# Designing a nanobody against ribosomal protein S9

The target is protein S9 of the 30S ribosomal subunit, from a bacterium of the Patescibacteria group.

Target sequence: MPVKKQKKETVKKYYEAVGRRKTVTARARVMLGVKKEEITVNGRAFSEYFKSKEQLAIVRSPFVKTGITEFSVTLKVMGGGLQAQAVASRHAISRALVIAQPELKTILKTVDFLTRDPRKKERKKPGLKGARRAPQWSKR

Starting nanobody: EVQLVESGGGLVQAGGSLRLSCAASGSNVRFNGAGWYRQAPGKQRVVVASIDDDGKAEYSNSVKGRFTISRDNAKNTVYLQMNSLKPEDTAVYYCWLIKNRDDMYWGQGTQVTVSS

The site is mostly helical, taking in the target's Lys65 and its stretch from Pro102 to Val111, with nearby loops. Numbering is sequential along each chain, with no antibody scheme. Each candidate is built from, and compared with, the parent, meaning the best design so far. All structures and effects here are model predictions, untested by experiment.

## 1. G33N+Y59V+W96L

With G33N+Y59V+W96L, predicted binding deteriorates relative to the parent. The nanobody's Trp96, in CDR3, rests against the target's Ile107, while its Gly33 (CDR1) and Tyr59 (CDR2) only graze the site. The candidate has no reliable pose to show which change matters.

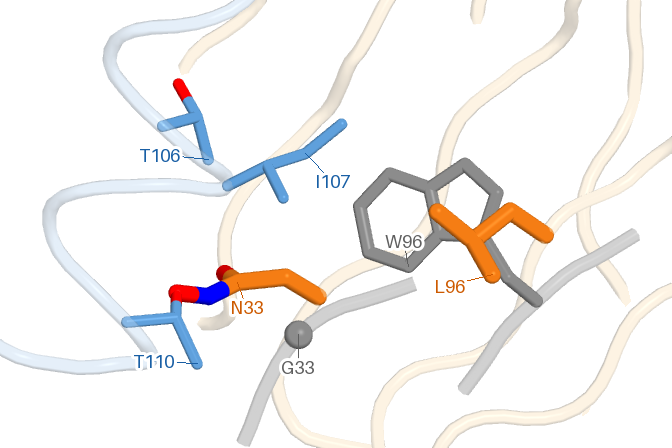
G33N and W96L near the target's Thr106, Ile107 and Thr110, with old side chains gray, new ones orange and target residues blue. Here and below, any dashes link polar atoms that lie close in one sampled model; the text goes by what most predictions agree on, which may be fewer bonds.

## 2. W96S+R101Q

As far as binding goes, W96S+R101Q is predicted to be about neutral, and the parent stays. In CDR3, Arg101 touches the target's Val111 and Asp112 but sits near its like-charged Arg90. Removing that repulsion might offset losing the tryptophan, though the new pose is uncertain.

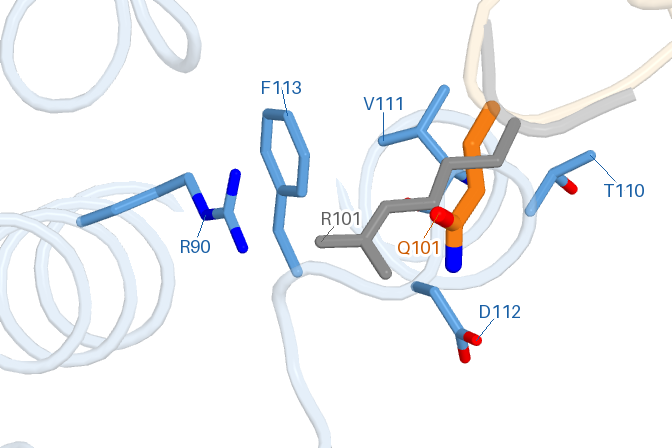
R101Q, overlaid on the parent's pose, near the target's Arg90, Val111 and Asp112.

## 3. E58Y+I98L

For E58Y+I98L, the predicted outcome is a loss of affinity. Glu58 in CDR2 only skims the target, whereas Ile98 in CDR3 nestles against the target's Ile107, Thr110 and Val111. Leucine branches differently and may fit less well, but no dependable pose confirms this.

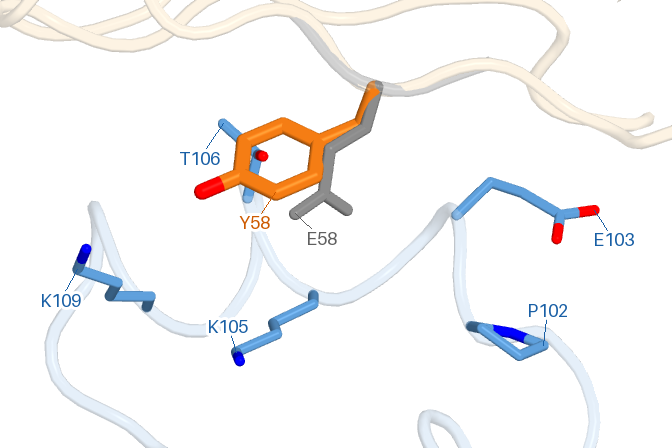
E58Y, overlaid on the parent's pose, near the target's Pro102, Glu103 and Lys105.

## 4. E58Q+R101Y+D102G

E58Q+R101Y+D102G weakens modelled binding. It neutralizes the nanobody's Glu58, removes its positive charge near the target's Asp112, and puts flexible glycine into CDR3. With the pose unresolved, contacts cannot explain the loss.

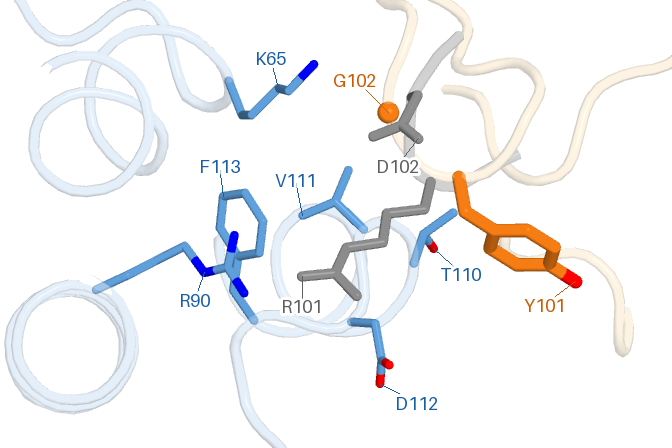
R101Y and D102G near the target's Lys65, Arg90 and Asp112.

## 5. S50R+M104D

S50R+M104D is predicted to be detrimental. Ser50 in CDR2 hydrogen-bonds to the target's Thr106, and Met104 in CDR3 lies against its Lys65. Arginine may crowd the first spot and aspartate give up nonpolar contact at the second, although the candidate cannot be placed confidently.

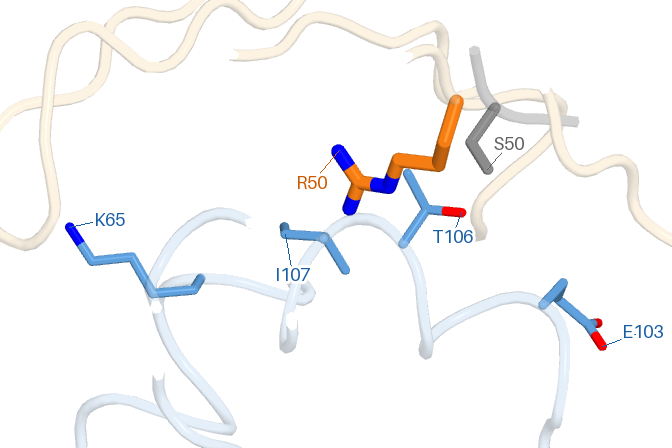
S50R near the target's Glu103, Thr106 and Ile107.

## 6. I51N+M104D

I51N+M104D brings an expected loss of affinity, again without a trustworthy pose. Ile51 in CDR2 hardly reaches the target's Thr106. Aspartate at nanobody position 104 has now featured in both this loss and the last, which makes it a suspect.

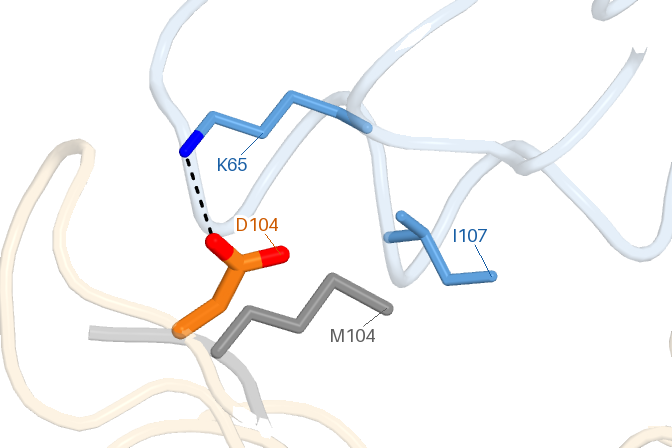
M104D near the target's Lys65 and Ile107.

## 7. E58Y+R101K

With E58Y+R101K, predicted binding improves, giving a new parent. The nanobody's Tyr58 lays its ring against the target's Pro102, Glu103 and Lys105, which glutamate only brushed. Its Lys101 forms a salt bridge with the target's Asp112, and the close approach to Arg90 disappears. E58Y also appeared in candidate 3, so its companion change or the combination evidently matters.

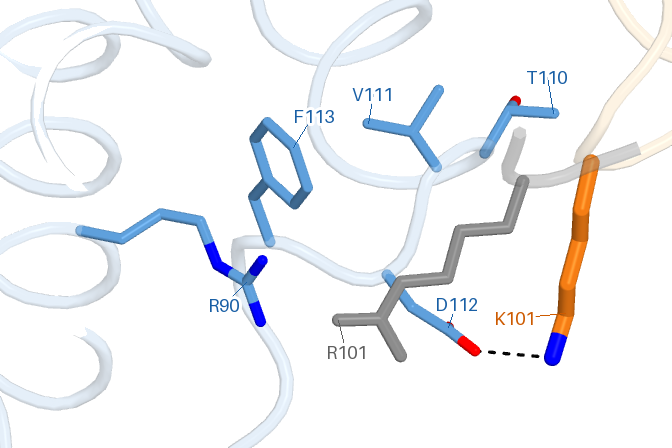
R101K near the target's Arg90, Val111 and Asp112.

## 8. N32K+W96R

N32K+W96R is modelled as beneficial and is carried forward. In CDR1, Lys32 reaches the target's Thr110, where asparagine had no lasting contact. Nanobody position 96 trades tryptophan's packing on the target's Thr106 and Ile107 for an arginine hydrogen bond to the backbone of Lys65. Either long side chain could account for the gain.

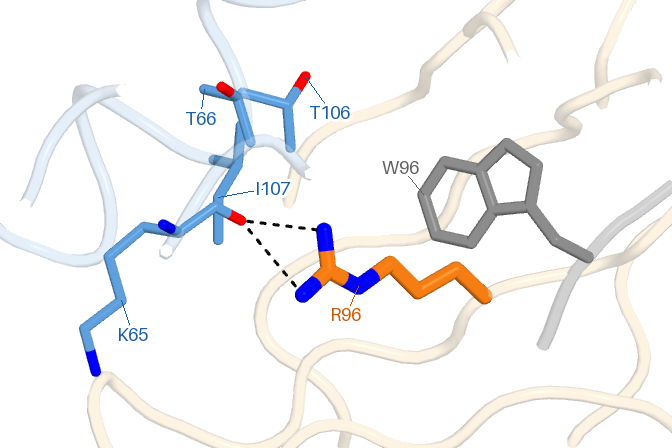
W96R near the target's Lys65, Thr66, Thr106 and Ile107.

## 9. S50E+R96G

For S50E+R96G, the prediction is a large loss of affinity, with no reliable pose. The parent's Ser50 hydrogen-bonds to the target's Thr106 and Glu103 backbone. Glutamate there would bring bulk and negative charge beside an acidic residue, while glycine cannot reproduce the nanobody's Arg96 bond.

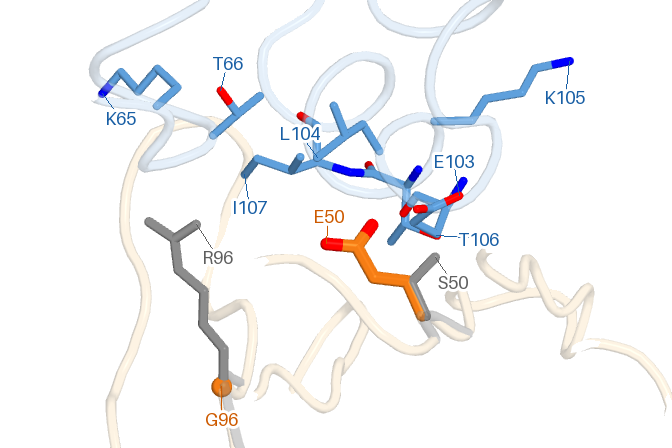
S50E and R96G, overlaid on the parent's pose, near the target's Lys65, Glu103 and Thr106.

## 10. I51N+Y58R

With I51N+Y58R, computed binding deteriorates. The nanobody's Arg58 gains a hydrogen bond to the target's Thr106 but loses contact with Pro102 and approaches Lys105 and Lys109. Repulsion from those lysines plausibly outweighs the new bond. The nanobody's Asn51 stays as peripheral as the isoleucine was.

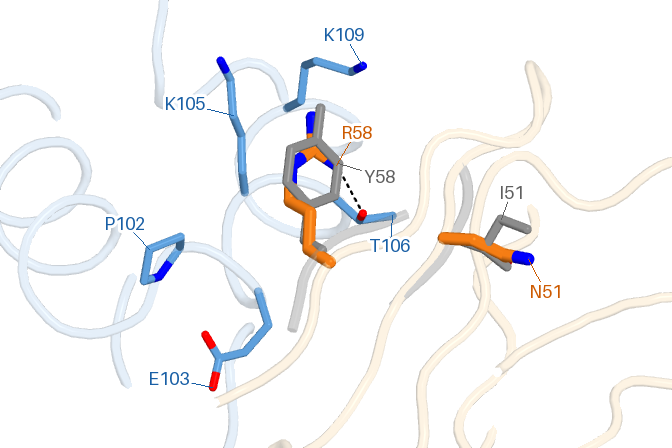
Y58R and I51N near the target's Pro102, Lys105, Thr106 and Lys109.

## 11. I51T+K101R

I51T+K101R is expected to be detrimental to binding. The nanobody's Arg101 adds a hydrogen bond to the target's Val111 backbone but again comes near Arg90, and its Tyr58 slips off Pro102. Repulsion may be responsible, though threonine could also disturb the nanobody without altering position 51's marginal contact.

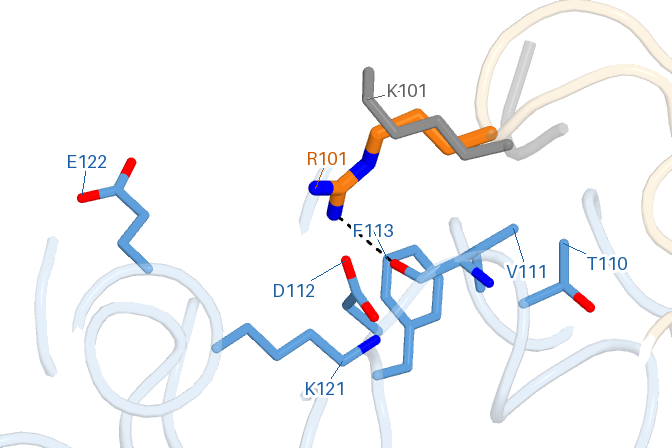
K101R near the target's Val111, Asp112 and Phe113.

## 12. Y59D+I98F

Y59D+I98F yields a predicted gain of affinity and becomes the parent. The nanobody's Phe98 covers the target's Thr106 and Ile107, where isoleucine covered Ile107 and Thr110. Its Asp59 remains marginal. Elsewhere, Lys32 leaves the target's Thr110, while Asp54 in CDR2 gains a salt bridge to Lys109, so the benefit may be partly indirect.

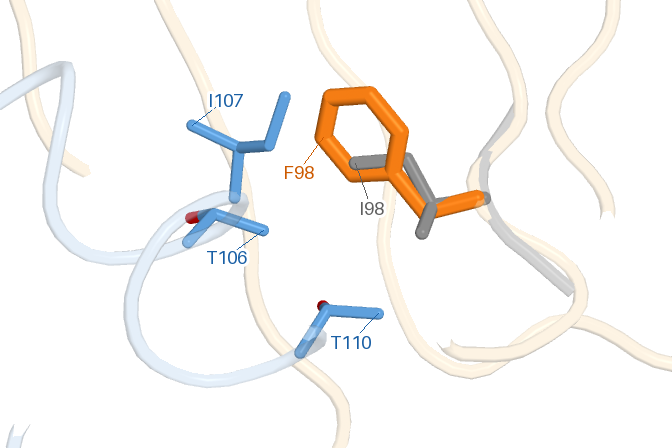
I98F, with the old binder overlaid on the new pose, near the target's Thr106, Ile107 and Thr110.

## 13. D54N+F98I

With D54N+F98I, predicted binding declines. The nanobody's uncharged Asn54 loses the salt bridge to the target's Lys109, and its Asp52 lets go of that lysine too. Its Ile98 shifts from the target's Thr106 back to Thr110. Both lost charge pairing and altered packing could contribute.

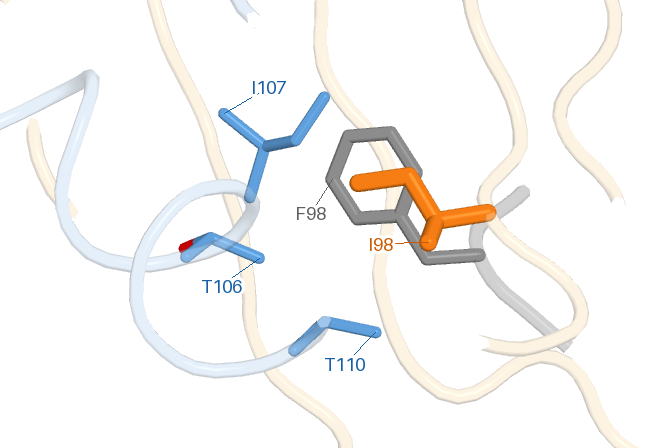
F98I near the target's Thr106, Ile107 and Thr110.

## 14. R30Y+D59H

R30Y+D59H is roughly neutral for modelled binding and is not kept. Position 30 in CDR1 makes no stable contact either way, and position 59 still only grazes the target's Glu103. Both probably lie too far out to matter much.

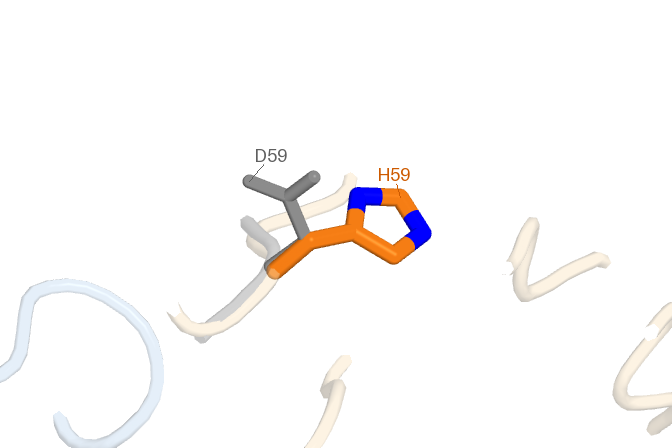
D59H, with no target residue close enough to draw.

## 15. G33L+Y58K+M104L

For G33L+Y58K+M104L, the model predicts a loss of affinity. The nanobody's Leu33 gains contact with the target's Ile107 and Thr110, but Lys58 keeps only Glu103, and Leu104 touches Lys65 instead of Ile107. The pose shifts, breaking the nanobody's Ser50 hydrogen bonds and Asp52 salt bridge. The new packing apparently cannot repay those losses.

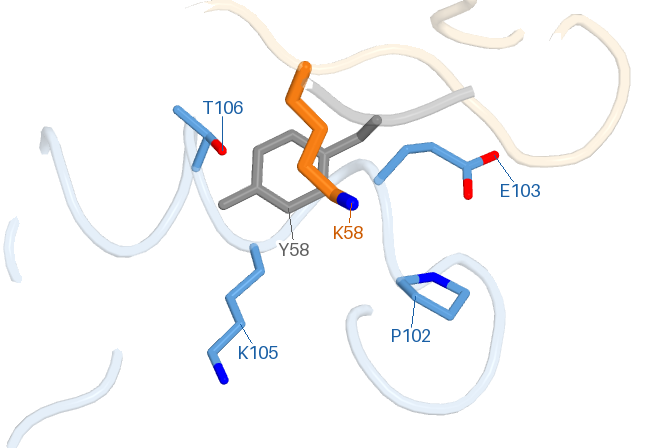
Y58K near the target's Pro102, Glu103, Lys105 and Thr106.

## 16. R30K+D52E+F98M

With R30K+D52E+F98M, predicted binding improves, and this becomes the parent. The nanobody's Glu52, longer than aspartate, pairs with the target's Lys105 as well as Lys109, although Asp54 loses its bridge. Flexible Met98 spans the target's Thr106, Ile107 and Thr110, combining surfaces that phenylalanine and isoleucine each partly covered. The nanobody's Lys30 makes no lasting contact, so the other changes are likelier contributors.

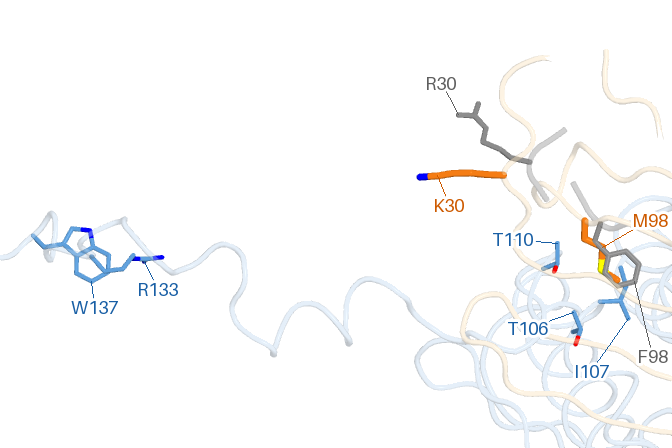
F98M and R30K, shown with the target's Thr106, Ile107, Thr110, Arg133 and Trp137.

## 17. G33S+S50F

G33S+S50F is predicted to be strongly detrimental and leaves no credible pose. Phenylalanine cannot supply the hydroxyl of the nanobody's Ser50, and probably crowds the target's Glu103 and Thr106. Serine replacing the nearby Gly33 may add to the problem.

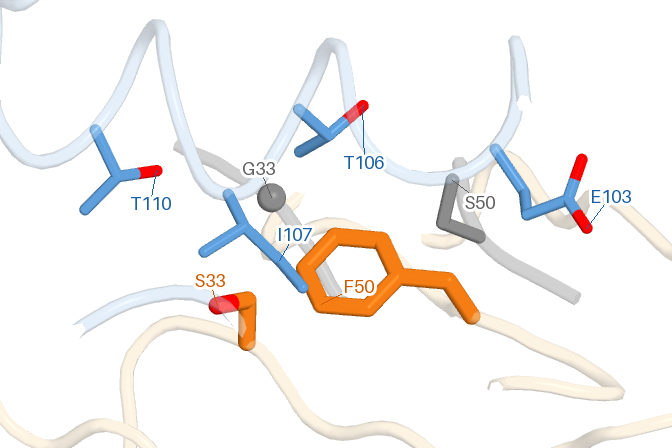
S50F and G33S near the target's Glu103, Thr106, Ile107 and Thr110.

## What this target wants

The best design is candidate 16, carrying R30K+N32K+D52E+E58Y+Y59D+W96R+I98M+R101K. Its predicted binding is far better than the starting nanobody's, with moderate confidence in the interface.

Final sequence: EVQLVESGGGLVQAGGSLRLSCAASGSNVKFKGAGWYRQAPGKQRVVVASIEDDGKAYDSNSVKGRFTISRDNAKNTVYLQMNSLKPEDTAVYYCRLMKNKDDMYWGQGTQVTVSS

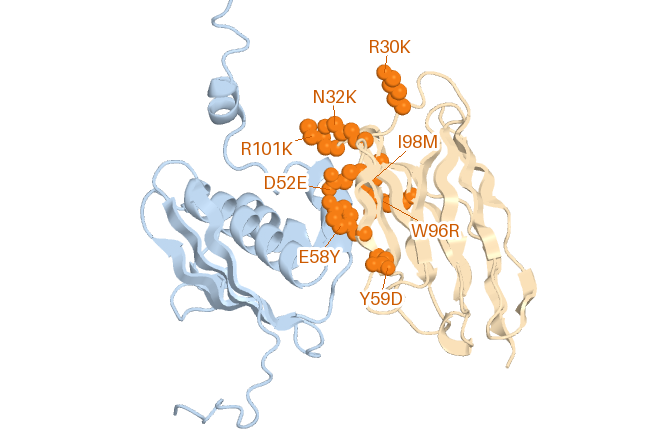
The final complex, with the target pale blue, the nanobody pale orange and side chains that differ from the start as orange spheres.

Changes were always tried together, so individual preferences are inferences. In CDR2, the predictions favor a small hydrogen-bonding serine at 50 against the target's Glu103 and Thr106, a long acidic side chain at 52 for Lys105 and Lys109, and tyrosine at 58 over Pro102, Glu103 and Lys105.

In CDR3, they favor flexible, nonpolar methionines at 98 and 104 against the target's Ile107 and Thr110, and lysine at 101 beside Val111. Arg96 arrives with a predicted gain, but neither its hydrogen bond nor Lys101's salt bridge features in the final interface. The framework adds support, with Gln44 bonding to the target's Thr69, and Val47 and Ser60 touching Glu103.

The predictions argue against larger side chains at nanobody position 50, positive charge at 58 beside the target's lysines, arginine at 101 near its Arg90, and aspartate at 104. Every candidate replacing the nanobody's Gly33 or Ile51 also fares worse, so even residues at the edge of the interface deserve caution.